# Designing a minibinder against an IrrE N-terminal-like domain

The target is an IrrE N-terminal-like domain-containing protein from Flavonifractor sp. An10, possibly a single domain of it.

Target sequence: MQVVANIERRYLGIFDALVVKTDVLEEGTVATYEDATNRITIDIGHLEEDSPEEILNSVAHECYHAYQHVLVDLYLDSSEEYRSLQVFNTAREYLDEYSDYADGGSTEQEFMEYYFQTVEITARAYADDAVGEYFTRIDAYLAASDNEETE

The binder has 70 residues and three helices.

Starting sequence: RNGFGFSEDERLSTQALTLLKMVEKRQAERIGDPAEVARLIEELRELIFDYDRTGTVDPERVEAVKRRVL

In silico complex, binder last:
Amino acid sequence: MQVVANIERRYLGIFDALVVKTDVLEEGTVATYEDATNRITIDIGHLEEDSPEEILNSVAHECYHAYQHVLVDLYLDSSEEYRSLQVFNTAREYLDEYSDYADGGSTEQEFMEYYFQTVEITARAYADDAVGEYFTRIDAYLAASDNEETE
Amino acid sequence: RNGFGFSEDERLSTQALTLLKMVEKRQAERIGDPAEVARLIEELRELIFDYDRTGTVDPERVEAVKRRVL
Repeated sequence: MQVVANIERRYLGIFDALVVKTDVLEEGTVATYEDATNRITIDIGHLEEDSPEEILNSVAHECYHAYQHVLVDLYLDSSEEYRSLQVFNTAREYLDEYSDYADGGSTEQEFMEYYFQTVEITARAYADDAVGEYFTRIDAYLAASDNEETE
Repeated sequence: RNGFGFSEDERLSTQALTLLKMVEKRQAERIGDPAEVARLIEELRELIFDYDRTGTVDPERVEAVKRRVL
């Protein structure tokens, strides 16, 4: 888990350390990102019961939330000269959602409101792409190991 | 070719902005060589505004400046 967080942090340009820890989380919660401490928490039950693919997806998902907060912070700390930059269109969208964040609930409507927030859509898409690349690289390595021919 | 689902150019522009904030803090705190700090700020601003105009960022330029900052 920490190796993946280090890979994703460096790729995303997050210079502060991004520490992964395990703890008991609320039922139905497999992972969290805490921006005040720059920490990822993975639920012990998730780690024990779920596949390596699902666990790495959760780590990469929380790494992208760390990136979203970096971009929002850059926007909030920028002078007016920079605030019209094209890159900050995305930052404003994240900021608006985080200021009125839907954390889900017990109803289907509450879950759908949580699930279709842009900050969650983009984190899922990022994590899916990241994990897909990990396994593509593993498969390519194994294929190269099985095929000793030089081309 | 090894891209994830979001823009590589956005990622690189965000890195350039982060580096700019770091170097601006050094300038305010009078850390390092003032002439080099001023040059780094100018180069990072060029990268950021070039992205805003063109929609693309040269990864090699970002890496070169990153190495000088870090």

The target's site includes the tyrosines Y11, Y64, Y67, Y82 and Y126, the acidic E8, E81, D129 and E133, and loops carrying F15 and L85 to F88. All structures and binding effects here are computed predictions, and none has been measured.

Each step edits the working design, meaning the best so far. Edits always refer to the binder.

## Step 1: F6P

F6, in the binder's opening loop, packs against target Y11, L12, Y64 and Y126. If it becomes proline, which way does predicted binding move?

Result: Sharply upward, and F6P joins the working design. P6 touches target L12, Y64 and Y67, while binder N2 and F4 gain contacts with target D129 and A125. Proline restricts the backbone, which may hold the loop in a shape that fits.

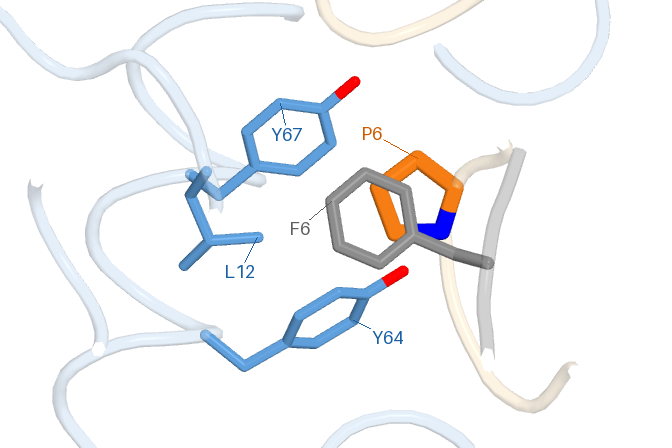
F6P near target L12, Y64 and Y67, with the old binder laid onto the new pose (old side chain gray, new orange, target residues blue). In every panel, a dashed line is a polar contact in that particular model; the discussion ignores those that don't recur across predictions.

## Step 2: L17I + L20Q + K21Y + K66Y

In binder helix 1, L17 touches target L74, V87 and F88, L20 touches target Y82, and K21 touches target S78. K66, in helix 3, lies against target F15. What do these edits do to predicted binding?

Result: They impair it greatly and are dropped. I17 loses target V87, Q20 only grazes target Y82, Y21 meets target D77, and Y66 stays on target F15. Poorer nonpolar packing may contribute, but this step cannot separate the edits.

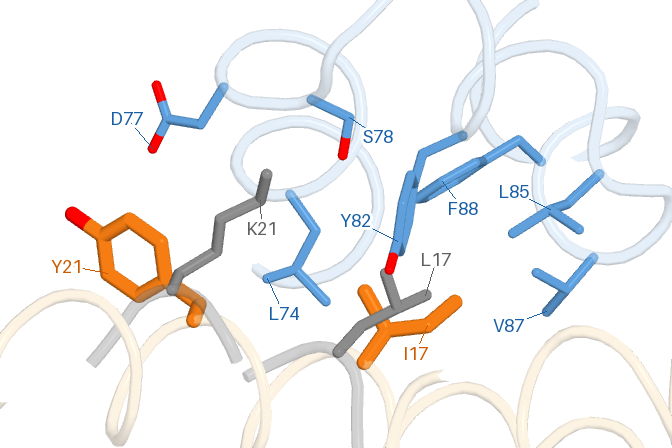
L17I and K21Y near target L74, D77, S78, V87 and F88.

## Step 3: P6I

The binder's loop proline rests on target L12, Y64 and Y67. Is the target predicted to be bound less tightly with isoleucine here?

Result: Yes, less tightly, so P6 stays. I6 trades target L12 for Y126. The loop gains hydrogen bonds, but binder Q15 and K66 lose their packing on target F15. Proline's shape seems to matter more than nonpolar bulk.

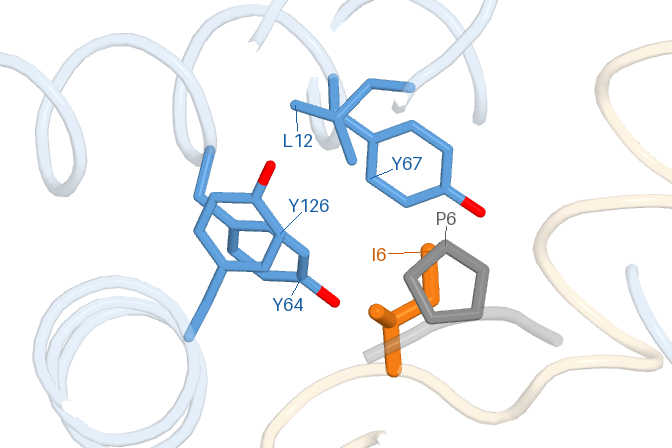
P6I with target L12, Y64, Y67 and Y126.

## Step 4: L20M

L20, in binder helix 1, packs against target Y82. Before this edit goes on an order sheet, is it expected to hurt binding?

Result: No, it is predicted to help, and L20M is kept. M20 itself hardly reaches target Y82, but binder L17 and I48 now pack there, and binder E10 hydrogen-bonds to target Y67. Flexible methionine may let its neighbours settle.

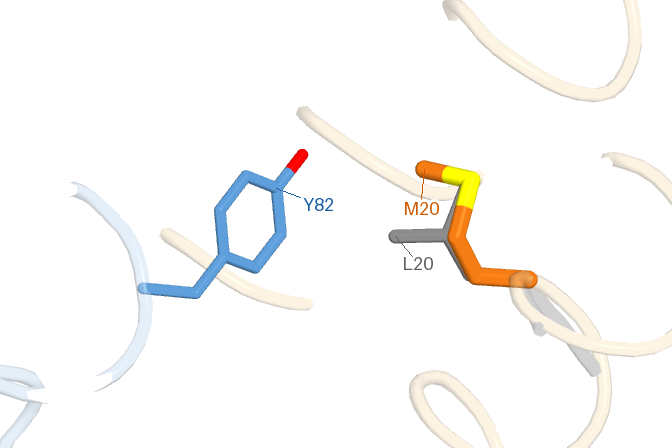
L20M beside target Y82.

## Step 5: L19R

L19, in binder helix 1, lies against target F15. Supposing it becomes arginine, where does predicted binding go?

Result: Steeply downward, so L19 stays. The variant has no reliable pose from which to read contacts. A charged group plausibly suits this aromatic patch poorly.

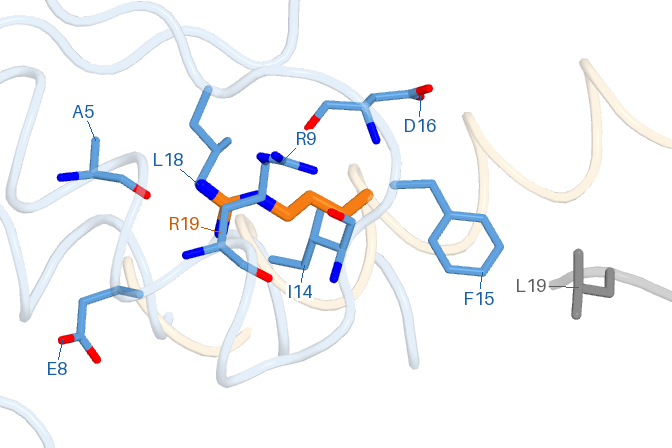
L19R laid onto the earlier design's pose, near target E8, R9, I14, F15 and D16.

## Step 6: R1I

R1, at the tip of the binder's opening loop, forms salt bridges with target E8 and E133 and packs on target Y11, D129 and A130. How does isoleucine affect predicted binding?

Result: It impairs it severely and is discarded. I1 only brushes target D129. Losing the positive charge in an acidic patch is the likely cost.

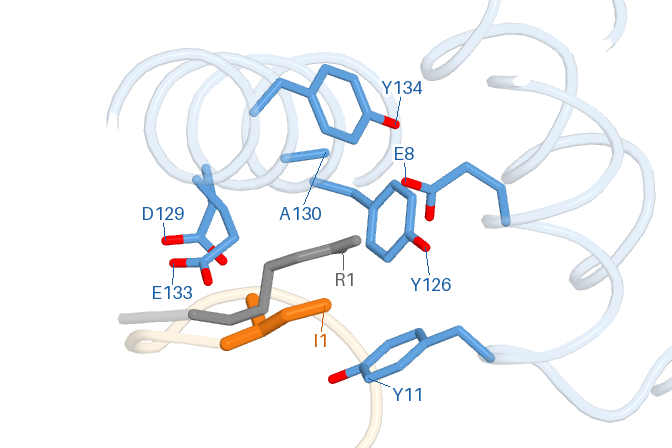
R1I among target E8, Y11, D129 and E133.

## Step 7: R11Y

R11, in binder helix 1, hydrogen-bonds to both the backbone and side chain of target Y11, and packs on target Y11 and L12. Does tyrosine loosen the modelled grip?

Result: Yes, it is looser, so R11 stays. The new ring packs on target Y11, L12 and Y67 but makes neither hydrogen bond, and the binder's loop loses contacts with target D129. Added packing apparently cannot replace arginine's hydrogen bonds.

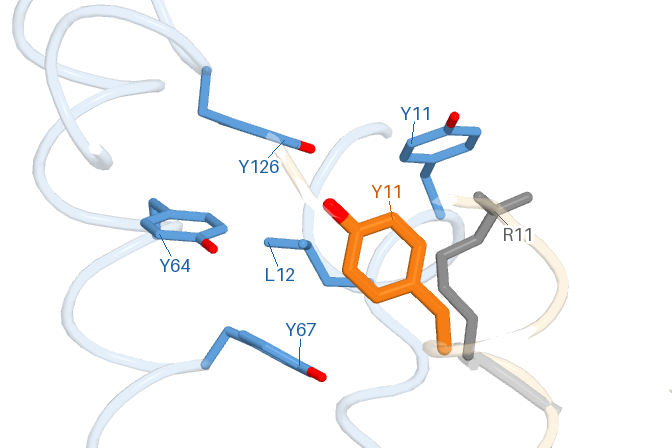
R11Y with target Y11, L12 and Y67.

## Step 8: R1Q

Binder R1 pairs with target E8 and E133. Would ordering glutamine here be expected to cost binding?

Result: Yes, predicted binding suffers, and R1 stays. Q1 merely skims target D129 and E133, and binder N2 and F4 lose contacts with target D129. Polarity without charge seems insufficient.

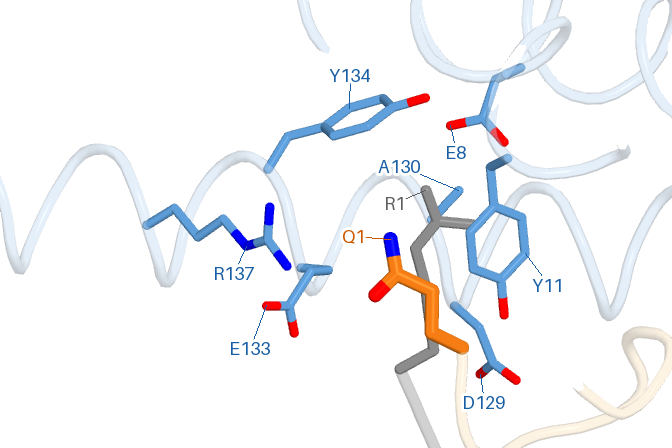
Target E8, D129 and E133 around R1Q.

## Step 9: K66Y

K66, in binder helix 3, packs on target F15. If the working design acquires only this tyrosine, which way does predicted binding move?

Result: Far downward, and the edit is dropped. Y66 still touches target F15, while binder E10 loses target Y67 and binder L17 loses target Y82. The contacts do not clearly explain so large a fall.

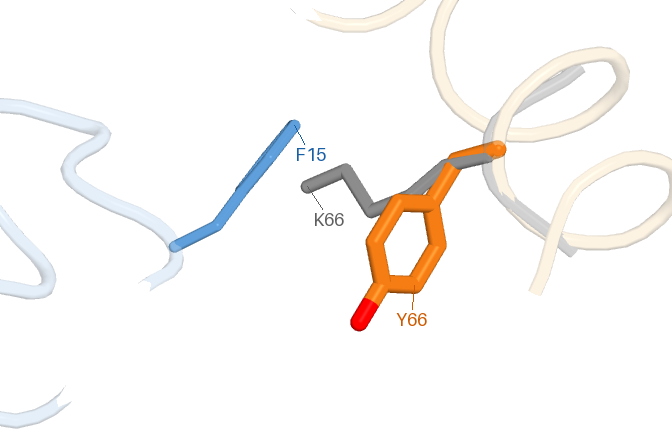
K66Y beside target F15.

## Step 10: S13T

S13, in binder helix 1, makes only glancing contact with target V87. What is threonine's predicted effect on binding?

Result: Essentially none, and S13 stays. T13 packs on target V87, presumably through its added methyl group. The same E10 and L17 contacts vanish from the binder as in step 9, so those losses alone need not be costly.

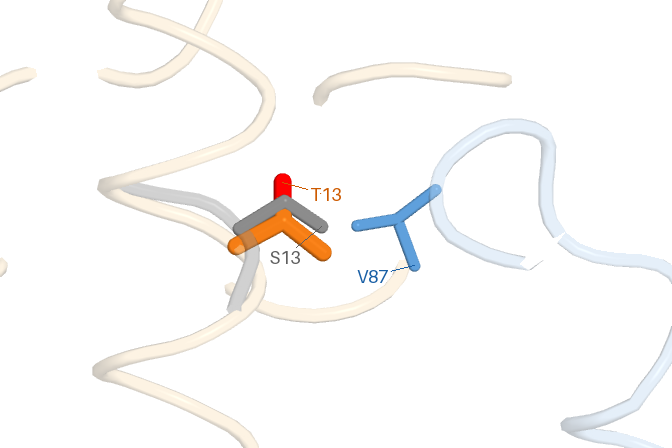
S13T beside target V87.

## Step 11: R11E + L17Y + M20F + F49N

In binder helix 1, R11 hydrogen-bonds to target Y11, L17 packs on target L74, Y82, V87 and F88, and M20 grazes target Y82. F49, in helix 2, touches target E81, Y82 and L85. Is predicted binding weaker after these edits?

Result: Yes, much weaker, and none is kept. No trustworthy pose emerges. Charge reversal or crowding by the new rings could be responsible, but no edit is isolated.

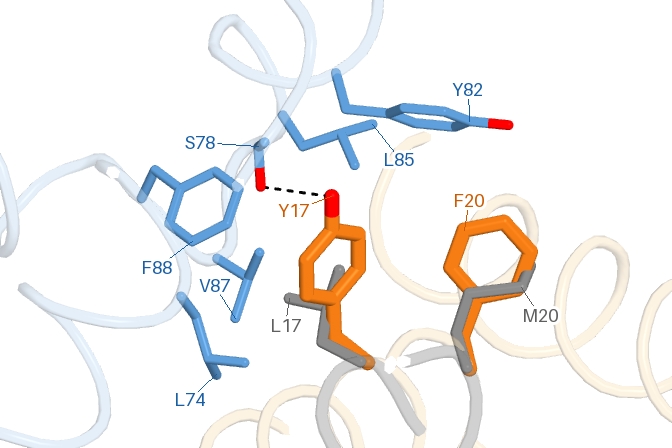
L17Y and M20F near target L74, Y82, V87 and F88.

## Step 12: F4Y + P6E + E10D + I48G

In the binder's loop, F4 touches target A125 and D129, and P6 touches target L12, Y64 and Y67. E10 in helix 1 hydrogen-bonds to target Y67, and I48 in helix 2 packs on target Y82. Is this combination expected to harm binding?

Result: Yes, predicted binding suffers badly, and the set is dropped. The binder adopts a different pose, where Y4, E6 and D10 have no stable target contact and G48 just grazes target P52. Removing several supports together may dislodge it.

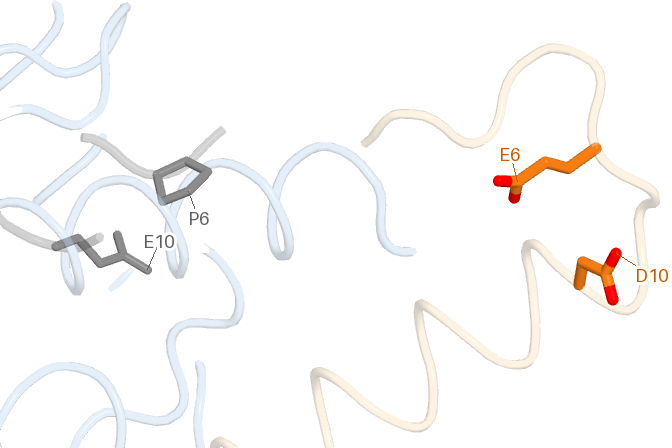
P6E and E10D with the old binder laid onto the new pose, and no target residue near enough to draw.

## Step 13: T18F

T18, in binder helix 1, sits against target F15. With phenylalanine here, which direction does predicted binding take?

Result: Downward, so T18 stays. F18 touches target F15 and L74, but binder M22 loses target F15, among other lost contacts. The larger ring may crowd out its neighbours.

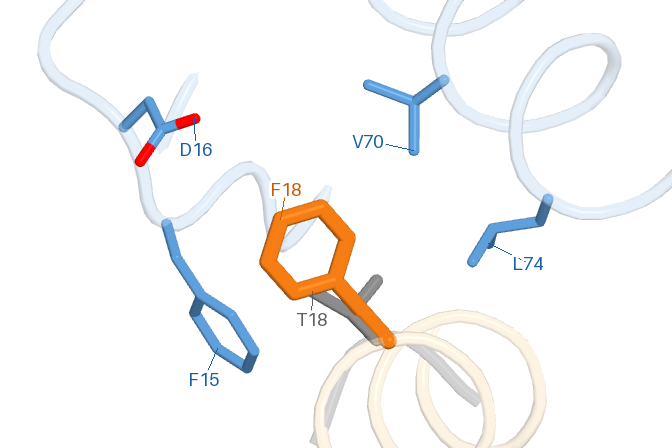
T18F with target F15, D16, V70 and L74.

## Step 14: I48F

I48, in binder helix 2, packs on target Y82. What does phenylalanine do to predicted binding?

Result: It impairs it markedly, and I48 stays. F48 touches target V87 instead. Some packing appears elsewhere, but binder E10 and T14 both lose hydrogen bonds to target Y67. The extra bulk may shift helix 1.

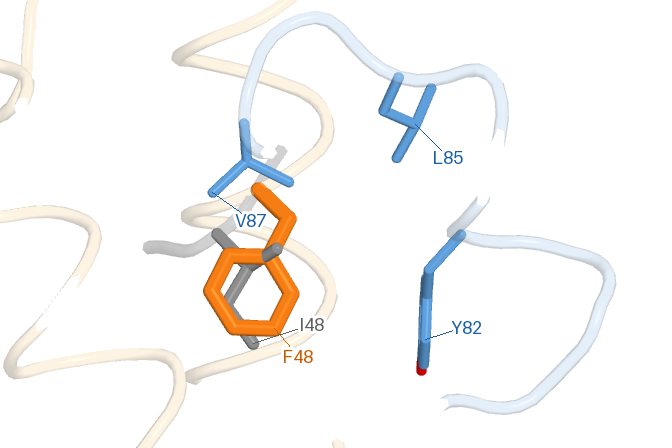
I48F with target Y82, L85 and V87.

## Step 15: F49D

F49, in binder helix 2, rests on target E81, Y82 and L85. Is the target predicted to be held less tightly with aspartate here?

Result: No, about equally tightly, and F49 stays. D49 makes no lasting contact, and binder R45 loses its salt bridge to target E81. This edge of the interface seems to contribute less than its contacts suggest.

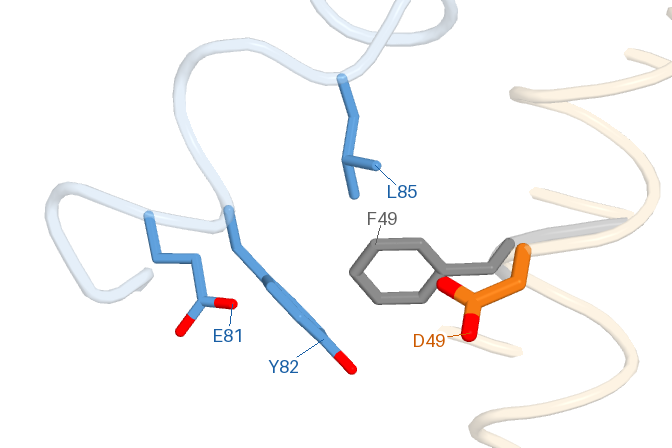
F49D near target E81, Y82 and L85.

## Step 16: F4M + E10Q + T14V + K21Q

Binder loop residue F4 packs on target A125 and D129. In helix 1, E10 and T14 hydrogen-bond to target Y67, and K21 to the backbone of target D77. Before ordering, should we expect these edits to hurt binding?

Result: No, they are predicted to help, and all are kept. M4 retains the packing, and its backbone hydrogen-bonds to target Y126 and D129. Q10 bridges target Y67 and the V87 backbone, V14 packs on target Y67, and Q21 bonds to the backbone of target L74. Neutral amides may suit these backbone partners, though no single edit can be credited.

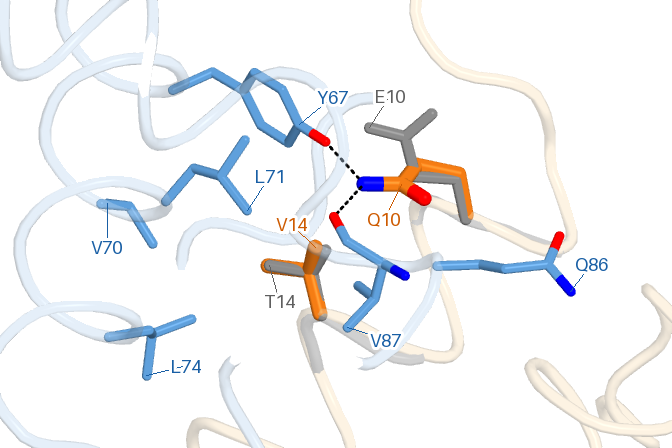
T14V and E10Q near target Y67, V70, L71 and V87.

## Step 17: K66Y

In the updated working design, helix 3 residue K66 still lies on target F15. If it becomes tyrosine now, where does predicted binding move?

Result: Downward, so K66 stays. Y66 touches target F15 and no other contact changes, leaving the decline unexplained.

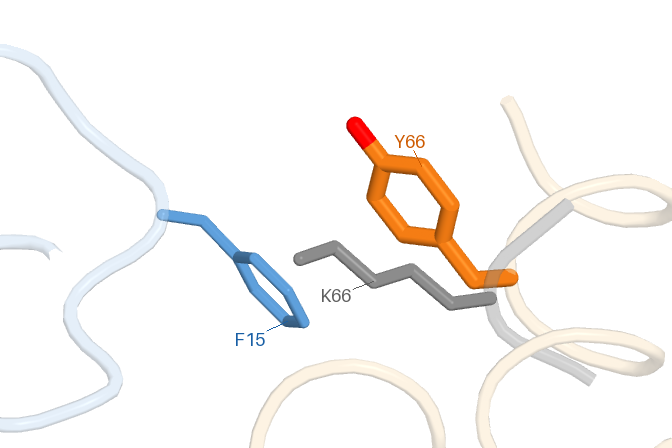
K66Y next to target F15.

## Step 18: R1Y

Binder R1 keeps its salt bridges to target E8 and E133 and now also hydrogen-bonds to target Y126. How does tyrosine change predicted binding?

Result: It impairs it greatly, and R1 stays. Y1 hydrogen-bonds to target E8 and packs on target Y11, Y126 and A130, but forms no salt bridge. As with isoleucine and glutamine, the missing charge is the likely reason.

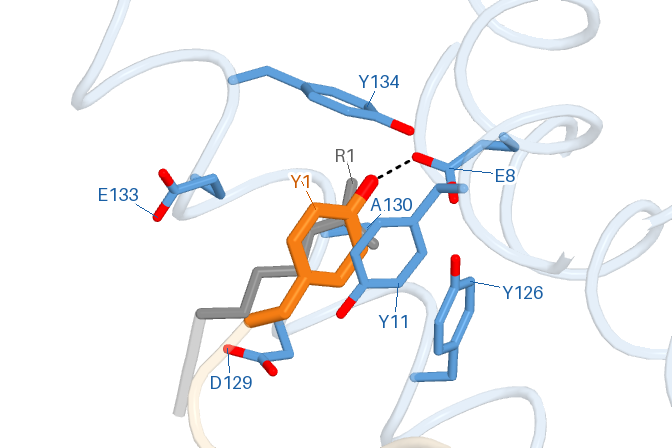
R1Y among target E8, Y11, Y126, A130 and E133.

## The final design

The best design comes from step 16 and carries F4M + F6P + E10Q + T14V + L20M + K21Q. Its modelled interface is confident, and it is predicted to bind far better than the start.

Final sequence: RNGMGPSEDQRLSVQALTLMQMVEKRQAERIGDPAEVARLIEELRELIFDYDRTGTVDPERVEAVKRRVL

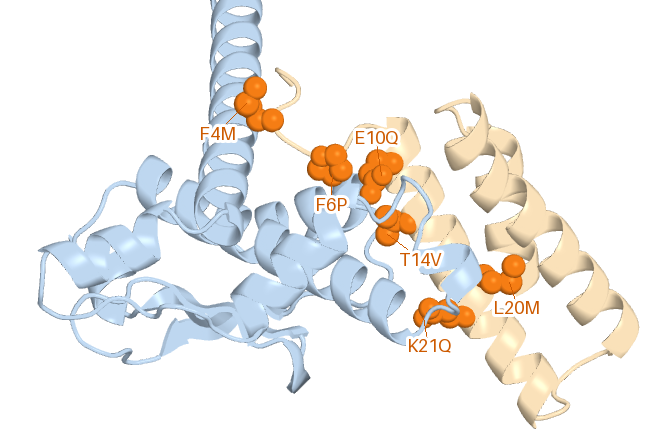
The final complex, with the target pale blue, the binder pale orange and side chains that differ from the start as orange spheres.

## What this target wants

The predictions favor a well-anchored opening loop on the binder, with positively charged R1 between target E8 and E133 and rigid P6 against target L12, Y64 and Y67. In helix 1, they favor R11 hydrogen-bonding to target Y11, and flexible M20. Binder M4, Q10, V14 and Q21 are supported only as a group.

Around target F15, the predictions favor compact T18, nonpolar L19 and K66 on the binder. Binder I48 suits target Y82, and L17 covers target L74, V87 and F88, though it is never edited alone. Binder positions 13 and 49 appear more tolerant.

The predictions argue against a neutral residue at binder position 1, arginine at 19, and the aromatic replacements tried at 11, 18, 48 and 66, even where a ring adds contacts.